The target was a response regulator transcription factor from an unclassified Rubrivirga, possibly just one domain of it: MLSSPHRVFLVEDHPVMREAYAALLATEPRLVLSQSVETAEEALDALRETPCDLVLTDLRLPGMSGVDLVRRLSEERPGLPALVISAHHEEVYARRALEAGAARFLPKQGLAARLVSVILEVLDEETPEAAFIASSGG

The starting binder was a 117-residue nanobody: DVQLVESGGGVVQPGGSLRLSCVASGYTSDDLIMGWYRQAPGKEREKVAHIFLFGLTAYADSAKGRFTISRDESKNTVYLQMNSLRPEDTAAYYCRAFDDEDRGEYWGQGTLVTVSS

The predicted pose of the binder on its target:
């Protein structure tokens, strides 16, 4: 039985950046860009109906921020990893993103060299099975 | 600020080739996205090609198989090799750079390509 690629859901409001992410993810056959939306609000709506294995969000979005999106996903979809991408090393926002439940906070500088490997690392490391194993039976 | 200077435009017969160059200066980002756009008279400006870091590229359907975008090793010059030119390729060609760090878009002044006898 052939393994299906991991589905990446993208939240990015700039069309040039959506094209860049699409081109970058296409270099890795284990990943597929399943859907992209421009706002966190659209993401929350779409993710109720769209299965995905990882969310990739820009920090700066119109309306709800990427950090706010991650916080909502931590509550509504525990076990769904989210990566927050930012144009700068913004340490206060990195801390806020990780505290909100982001698996990683990544600067856009140098992202082309690192994004695919970080996504694969997160999908291999962060397993919702730890939460299932820690159920009250133990 | 980023400054872009195009060169290489001119008049060429159908089936001919041209190589456009765009020299970038004044940038500080290693992740500058660069590309070529064109605008024919009476039409909207359209993407021809983008080049990303590590040689990743994207082409408009009209350019695939005939045009090649490339970047020199210093990453300050981007080229568009245009082969098998057709009259519908006649347009002003613009170099574009996008710096996502500041969300800045930068455009050159354009270079004219005319495909005619």
């Amino acid at each position: 039985m052939l393994s299906s690629p991991h589905r990446v859901f993208l939240v990015e409001d700039h069309p040039v950046m959506r094209e860049a992410y699409a081109a970058l993810l296409a270099t890795e056959p284990r990943l597929v860009l399943s859907q992209s939306v421009e706002t966190a609000e659209e993401a929350l709506d779409a993710l109720r109906e769209t299965p995905c294995d990882l969310v990739l969000t820009d920090l700066r979005l119109p309306g709800m921020s990427g950090v706010d999106l991650v916080r909502r996903l931590s509550e509504e979809r525990p076990g769904l990893p989210a990566l927050v991408i930012s144009a700068h090393h913004e340490e206060v926002y990195a801390r806020r993103a990780l505290e909100a439940g982001a698996a990683r906070f990544l600067p856009k500088q140098g992202l082309a060299a690192r994004l695919v490997s970080v996504i694969l690392e997160v999908l291999d490391e962060e397993t919702p099975e730890a939460a299932f194993i820690a159920s009250s039976g133990g | 600020d980023v400054q872009l200077v195009e060169s290489g435009g001119g008049v060429v017969q159908p089936g001919g080739s041209l190589r456009l160059s765009c020299v970038a200066s004044g940038y500080t980002s290693d992740d500058l996205i660069m590309g070529w756009y064109r605008q024919a008279p009476g039409k909207e400006r359209e993407k021809v090609a983008h080049i990303f870091l590590f040689g990743l590229t994207a082409y408009a359907d009209s350019a695939k198989g005939r045009f090649t975008i490339s970047r020199d090793e210093s990453k300050n010059t981007v080229y568009l090799q245009m082969n098998s030119l057709r009259p519908e390729d006649t347009a002003a060609y613009y170099c574009r750079a996008f710096d996502d760090e500041d969300r800045g878009e930068y455009w050159g002044q354009g270079t004219l390509v005319t495909v005619s006898s």

The target site comprised helix residues V16, M17, E19, A20, Y21, A23, L24, T27, A112 and A113, strand residues E12 and D58, and loop residues D13, H14, R60, A87, H88, K108, G110 and L111. Numbering is sequential along each chain rather than by an antibody scheme. All structures here were modeled, so read every effect on binding as a prediction, not a measurement.

## Candidate 1

F52L, in the binder's CDR2, was predicted to impair binding. Neither the starting nanobody nor this variant docked convincingly, so no contact explained the cost of trading the ring for a smaller side chain.

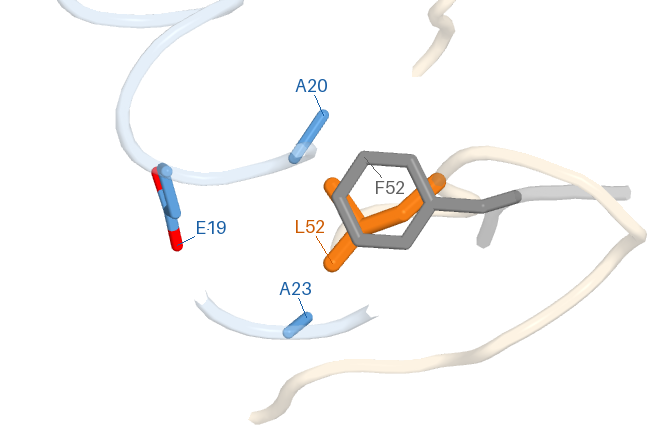
F52L near target E19, A20 and A23, with the old side chain gray, the new one orange and target residues blue. In every panel, a dashed line is a polar contact in that particular model; some don't hold up in repeat predictions, and the text doesn't count them.

## Candidate 2

With D31S+L56P, predicted affinity decreased. The swaps removed a CDR1 charge and put a backbone-restricting proline in CDR2, but the pose remained uncertain and neither could be singled out.

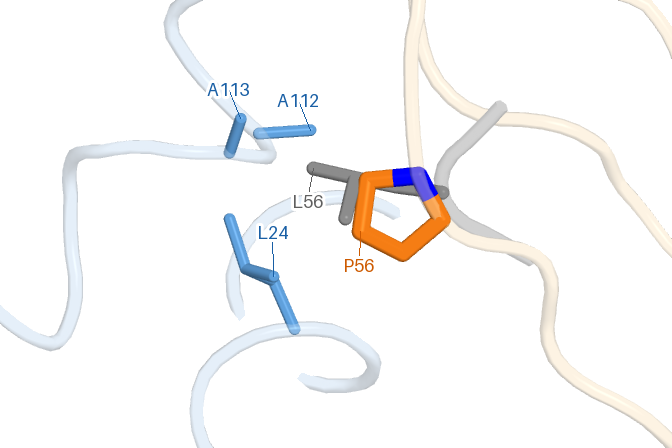
L56P near target L24, A112 and A113, with the old binder overlaid on the new pose.

## Candidate 3

D31W+F54Y+D100S left predicted binding about the same. A defined pose did emerge: binder W31 lay against target M17, A20, L24, K108, L111 and A112 and hydrogen-bonded to the K108 backbone. Binder Y54 touched target A112 and A113, while S100 in CDR3 met target M17. These contacts brought no net gain, so the starting design remained the parent sequence.

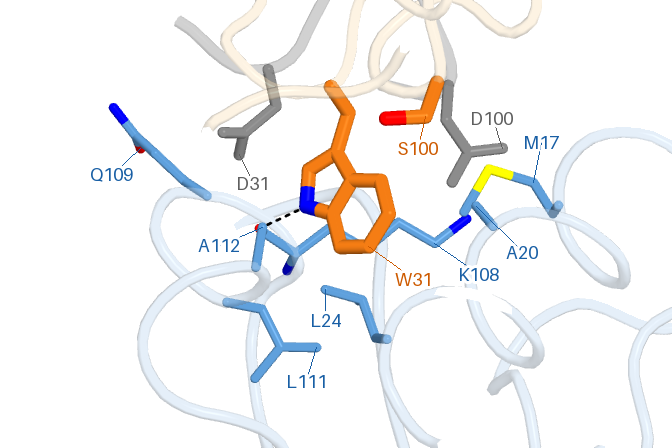
D31W and D100S with target M17, A20, L24, K108, Q109, L111 and A112.

## Candidate 4

F52L+L56H was expected to be a weaker binder. Both CDR2 swaps reduced hydrophobic character, but with no reliable pose before or after, the cause was unclear.

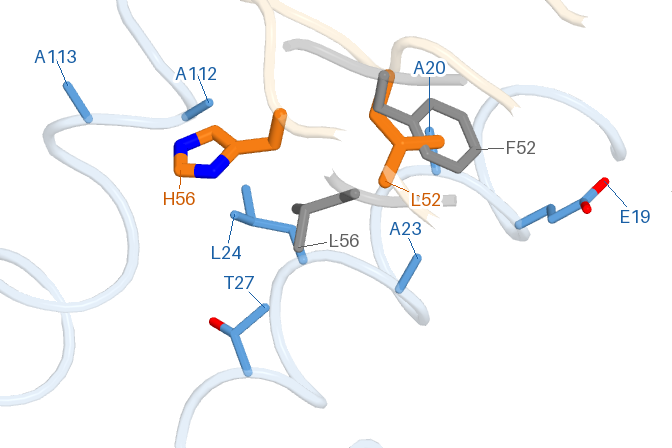
F52L and L56H with target E19, A20, A23, L24, T27, A112 and A113.

## Candidate 5

D31W+F98Y increased predicted affinity, and this became the parent sequence. The binder now had a defined pose, with W31 nestled against target M17, Y21, K108, L111 and A112 and hydrogen-bonded to the K108 backbone. Binder Y98, in CDR3, rested on target H14 and M17.

Tryptophan offers a broad nonpolar face plus a hydrogen-bond donor, which plausibly suited this patch better than aspartate. Still, neither swap was tested alone, and W31 had appeared in candidate 3 without an overall gain.

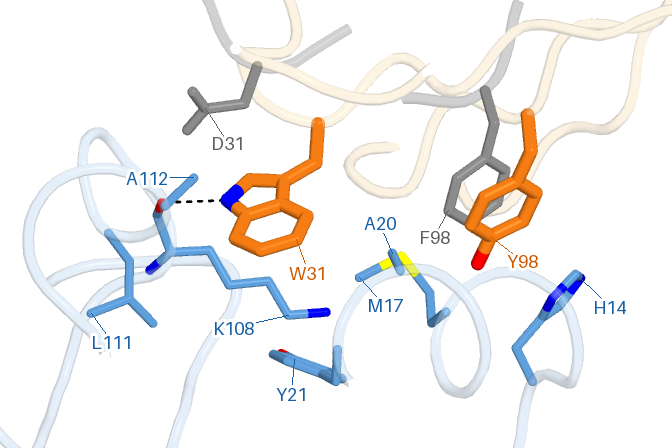
D31W and F98Y with target H14, M17, A20, Y21, K108, L111 and A112.

## Candidate 6

For Y98H, the predicted effect was negative. Binder Y98 had covered target H14 and M17, and with histidine the pose became uncertain. A smaller, more polar ring probably covered that surface less well.

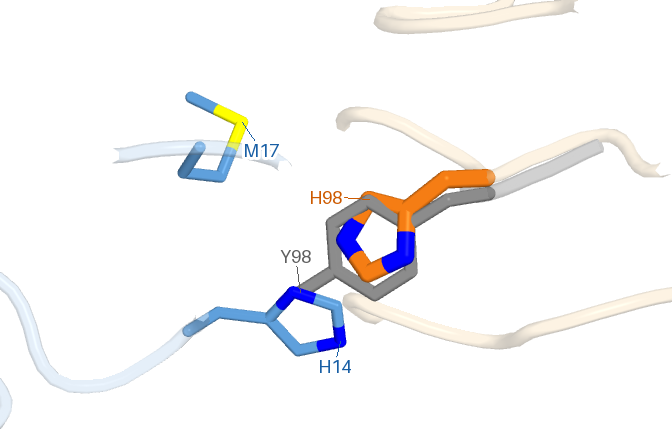
Y98H near target H14 and M17, with the variant overlaid on the earlier design's pose.

## Candidate 7

Predicted binding was weaker with F54M+Y98Q. In the parent sequence, F54 had leaned on target A112 and A113, and Y98 on target H14 and M17. Replacing both rings with flexible chains left no reliable pose, and either swap could have been responsible.

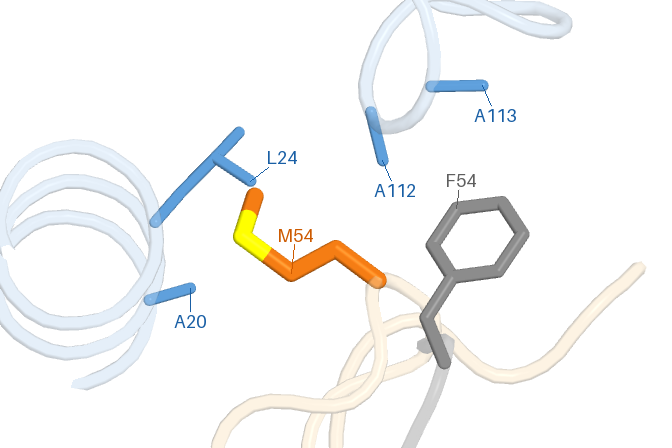
F54M near target A20, L24, A112 and A113, with the variant overlaid on the earlier design's pose.

## Candidate 8

Y98L+R103D sharply decreased predicted affinity, and the model no longer placed the binder with confidence. Besides removing the ring that met target H14 and M17, the pair reversed a CDR3 charge. Binder R103 had formed a salt bridge with target D13, despite lying near the positive target R60. An aspartate would likely repel D13, though its share of the loss was not isolated.

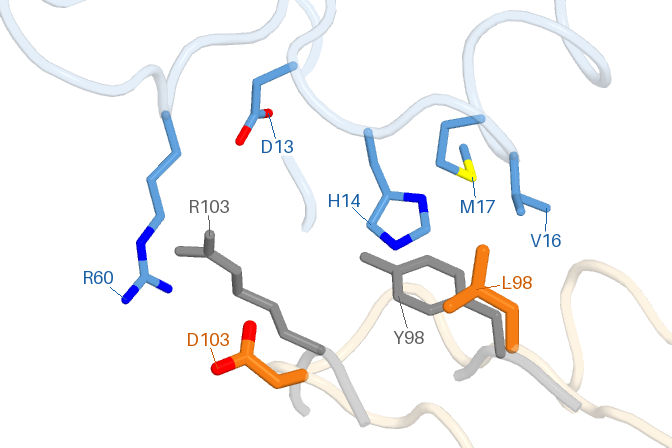
R103D and Y98L near target D13, H14, V16, M17 and R60, with the variant overlaid on the earlier design's pose.

## Candidate 9

D30T+I33L+F52T made little difference to predicted affinity and was not kept. The pose shifted. Binder D30 had touched target Q109 and hydrogen-bonded to the G110 backbone, whereas T30 bonded to the target A87 backbone. Binder L33 stayed on target V16, but T52 retained only A20 of the target E19, A20 and A23 patch that F52 had covered.

Elsewhere, binder W31 lost target M17, Y21 and its hydrogen bond to K108. Binder L32 and F54 picked up target M17, and L53 reached target K108, so the gains and losses may have roughly canceled.

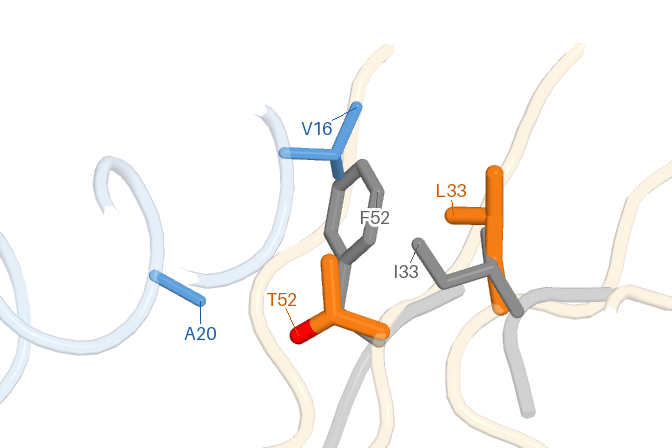
F52T and I33L near target V16 and A20, with the old binder overlaid on the new pose.

## Candidate 10

D30S+D100F was predicted to impair binding. Binder D30 had contacted target Q109 and the G110 backbone, while D100 had lain against target M17 and formed a salt bridge with K108. The variant had no dependable pose. Losing that bridge or adding bulk may have hurt, but the result did not separate the two positions.

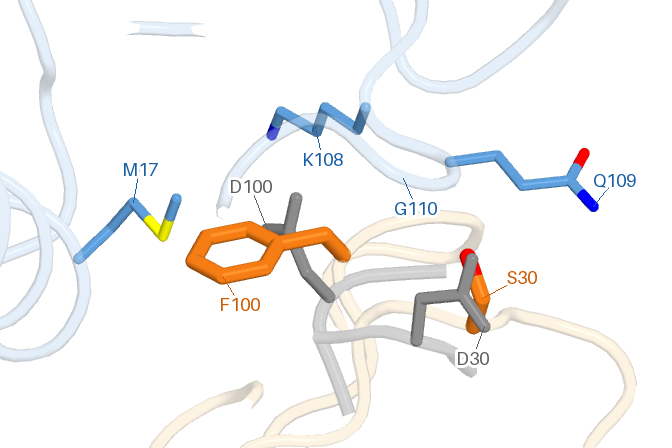
D100F and D30S with target M17, K108, Q109 and G110.

## Candidate 11

I33T+Y98R was expected to be a much weaker binder, and its placement was uncertain. The pair put a polar group where binder I33 had met target V16, and a positive charge where Y98 had met target H14 and M17. Both plausibly made poor partners for this largely nonpolar surface.

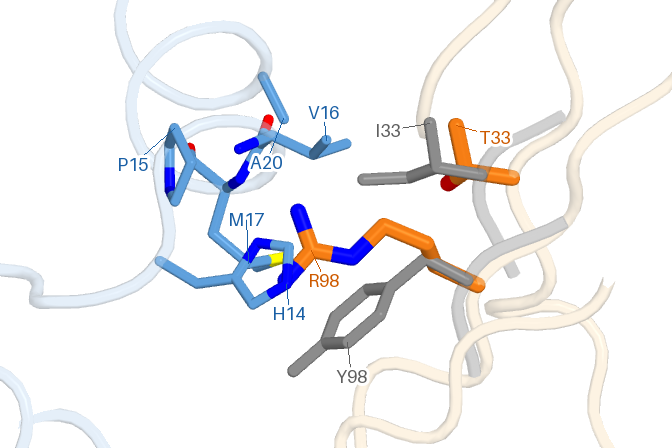
Y98R and I33T near target H14, P15, V16, M17 and A20, with the variant overlaid on the earlier design's pose.

## Candidate 12

I33V+L56V+E101I was predicted to improve binding, and all three swaps entered the parent sequence. Binder V33 kept the contact with target V16. V56 touched only target A23, where leucine had also reached L24 and T27. In CDR3, E101 had merely grazed target H88, whereas I101 settled against target K108.

Lysine's hydrocarbon stem can accept a nonpolar partner, making I101 a plausible contributor, although no swap was isolated.

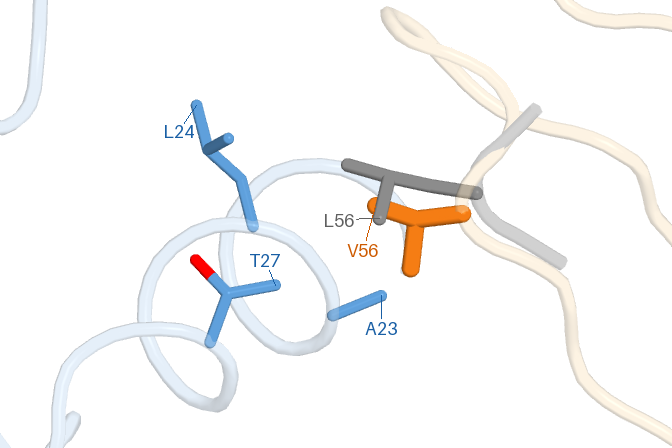
L56V with target A23, L24 and T27.

## Candidate 13

With R103M, predicted binding was far weaker. Binder R103 had by then formed salt bridges with target D13 and D58, and methionine left no credible pose. Since methionine keeps a long side chain but lacks the charged tip, this single swap suggested that the acidic pocket needed a positive partner, consistent with candidate 8.

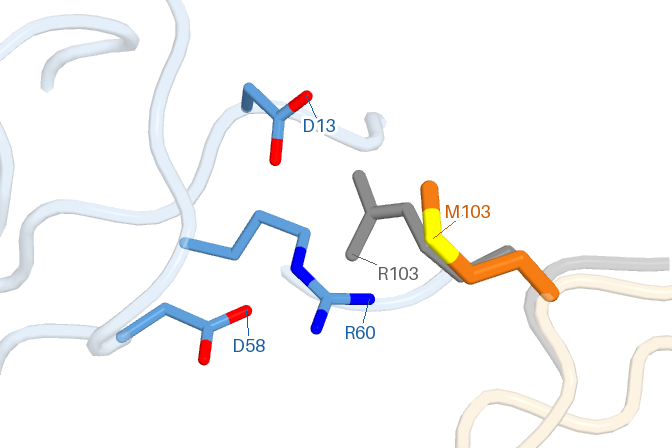
R103M with target D13, D58 and R60.

## Candidate 14

The predicted effect of F52W was strongly negative. Binder F52 had lain along target helix residues E19, A20 and A23, and the tryptophan variant lost its defined pose. The larger ring may not have fit against the helix. Smaller was not automatically better, since leucine had also lowered predicted affinity in the starting design.

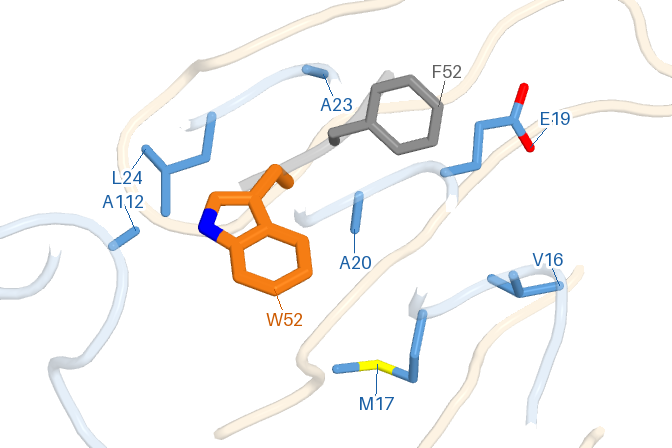
F52W with target V16, M17, E19, A20, A23, L24 and A112.

## Candidate 15

F54L greatly increased predicted affinity and was kept. Binder L54 touched target L24, A112 and A113, just as F54 had, and binder I101 gained a contact with target A87. Those contacts alone hardly explained so large an effect. A compact, branched side chain may have fit this nonpolar patch better than a flat ring, letting the binder seat more closely.

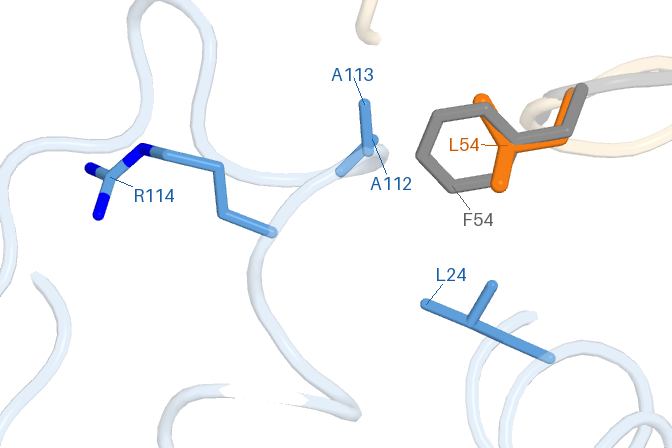
F54L with target L24, A112, A113 and R114.

## The resulting design

The best design overall was candidate 15, carrying D31W+I33V+F54L+L56V+F98Y+E101I: DVQLVESGGGVVQPGGSLRLSCVASGYTSDWLVMGWYRQAPGKEREKVAHIFLLGVTAYADSAKGRFTISRDESKNTVYLQMNSLRPEDTAAYYCRAYDDIDRGEYWGQGTLVTVSS

Its predicted binding was far stronger than that of the starting nanobody, although the modeled interface was only moderately confident.

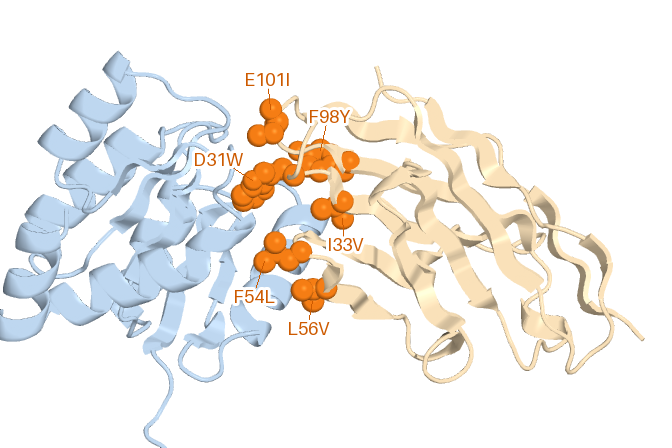
The final complex, with the target pale blue, the binder pale orange and side chains that differ from the start as orange spheres.

## What this target wants

The predictions favored a nonpolar center flanked by matched charges. In the center, binder W31 covered target M17, Y21, K108, L111 and A112 and hydrogen-bonded to the K108 backbone, while binder Y98 covered target H14 and M17. Around them, the models favored moderate-sized hydrophobic residues: leucine at binder 54 against target L24, A112 and A113, and phenylalanine at binder 52 along target E19, A20 and A23. Binder V33, V56 and I101, facing target V16, A23 and A87/K108 respectively, were supported only as a group.

Among the charges, the clearest predicted preference was binder R103, which paired with target D13 and D58 and hydrogen-bonded to the R60 backbone. Binder D100 paired with target K108, despite the nearby acidic target E12 and D58, and framework K47 paired with target E19, though K47 was never varied.

The predictions argued against removing the positive charge at binder 103, enlarging 52 to tryptophan, or replacing Y98 with histidine; glutamine, leucine and arginine at 98 also fared poorly alongside other swaps. They favored side chains that fit each patch over simply adding bulk.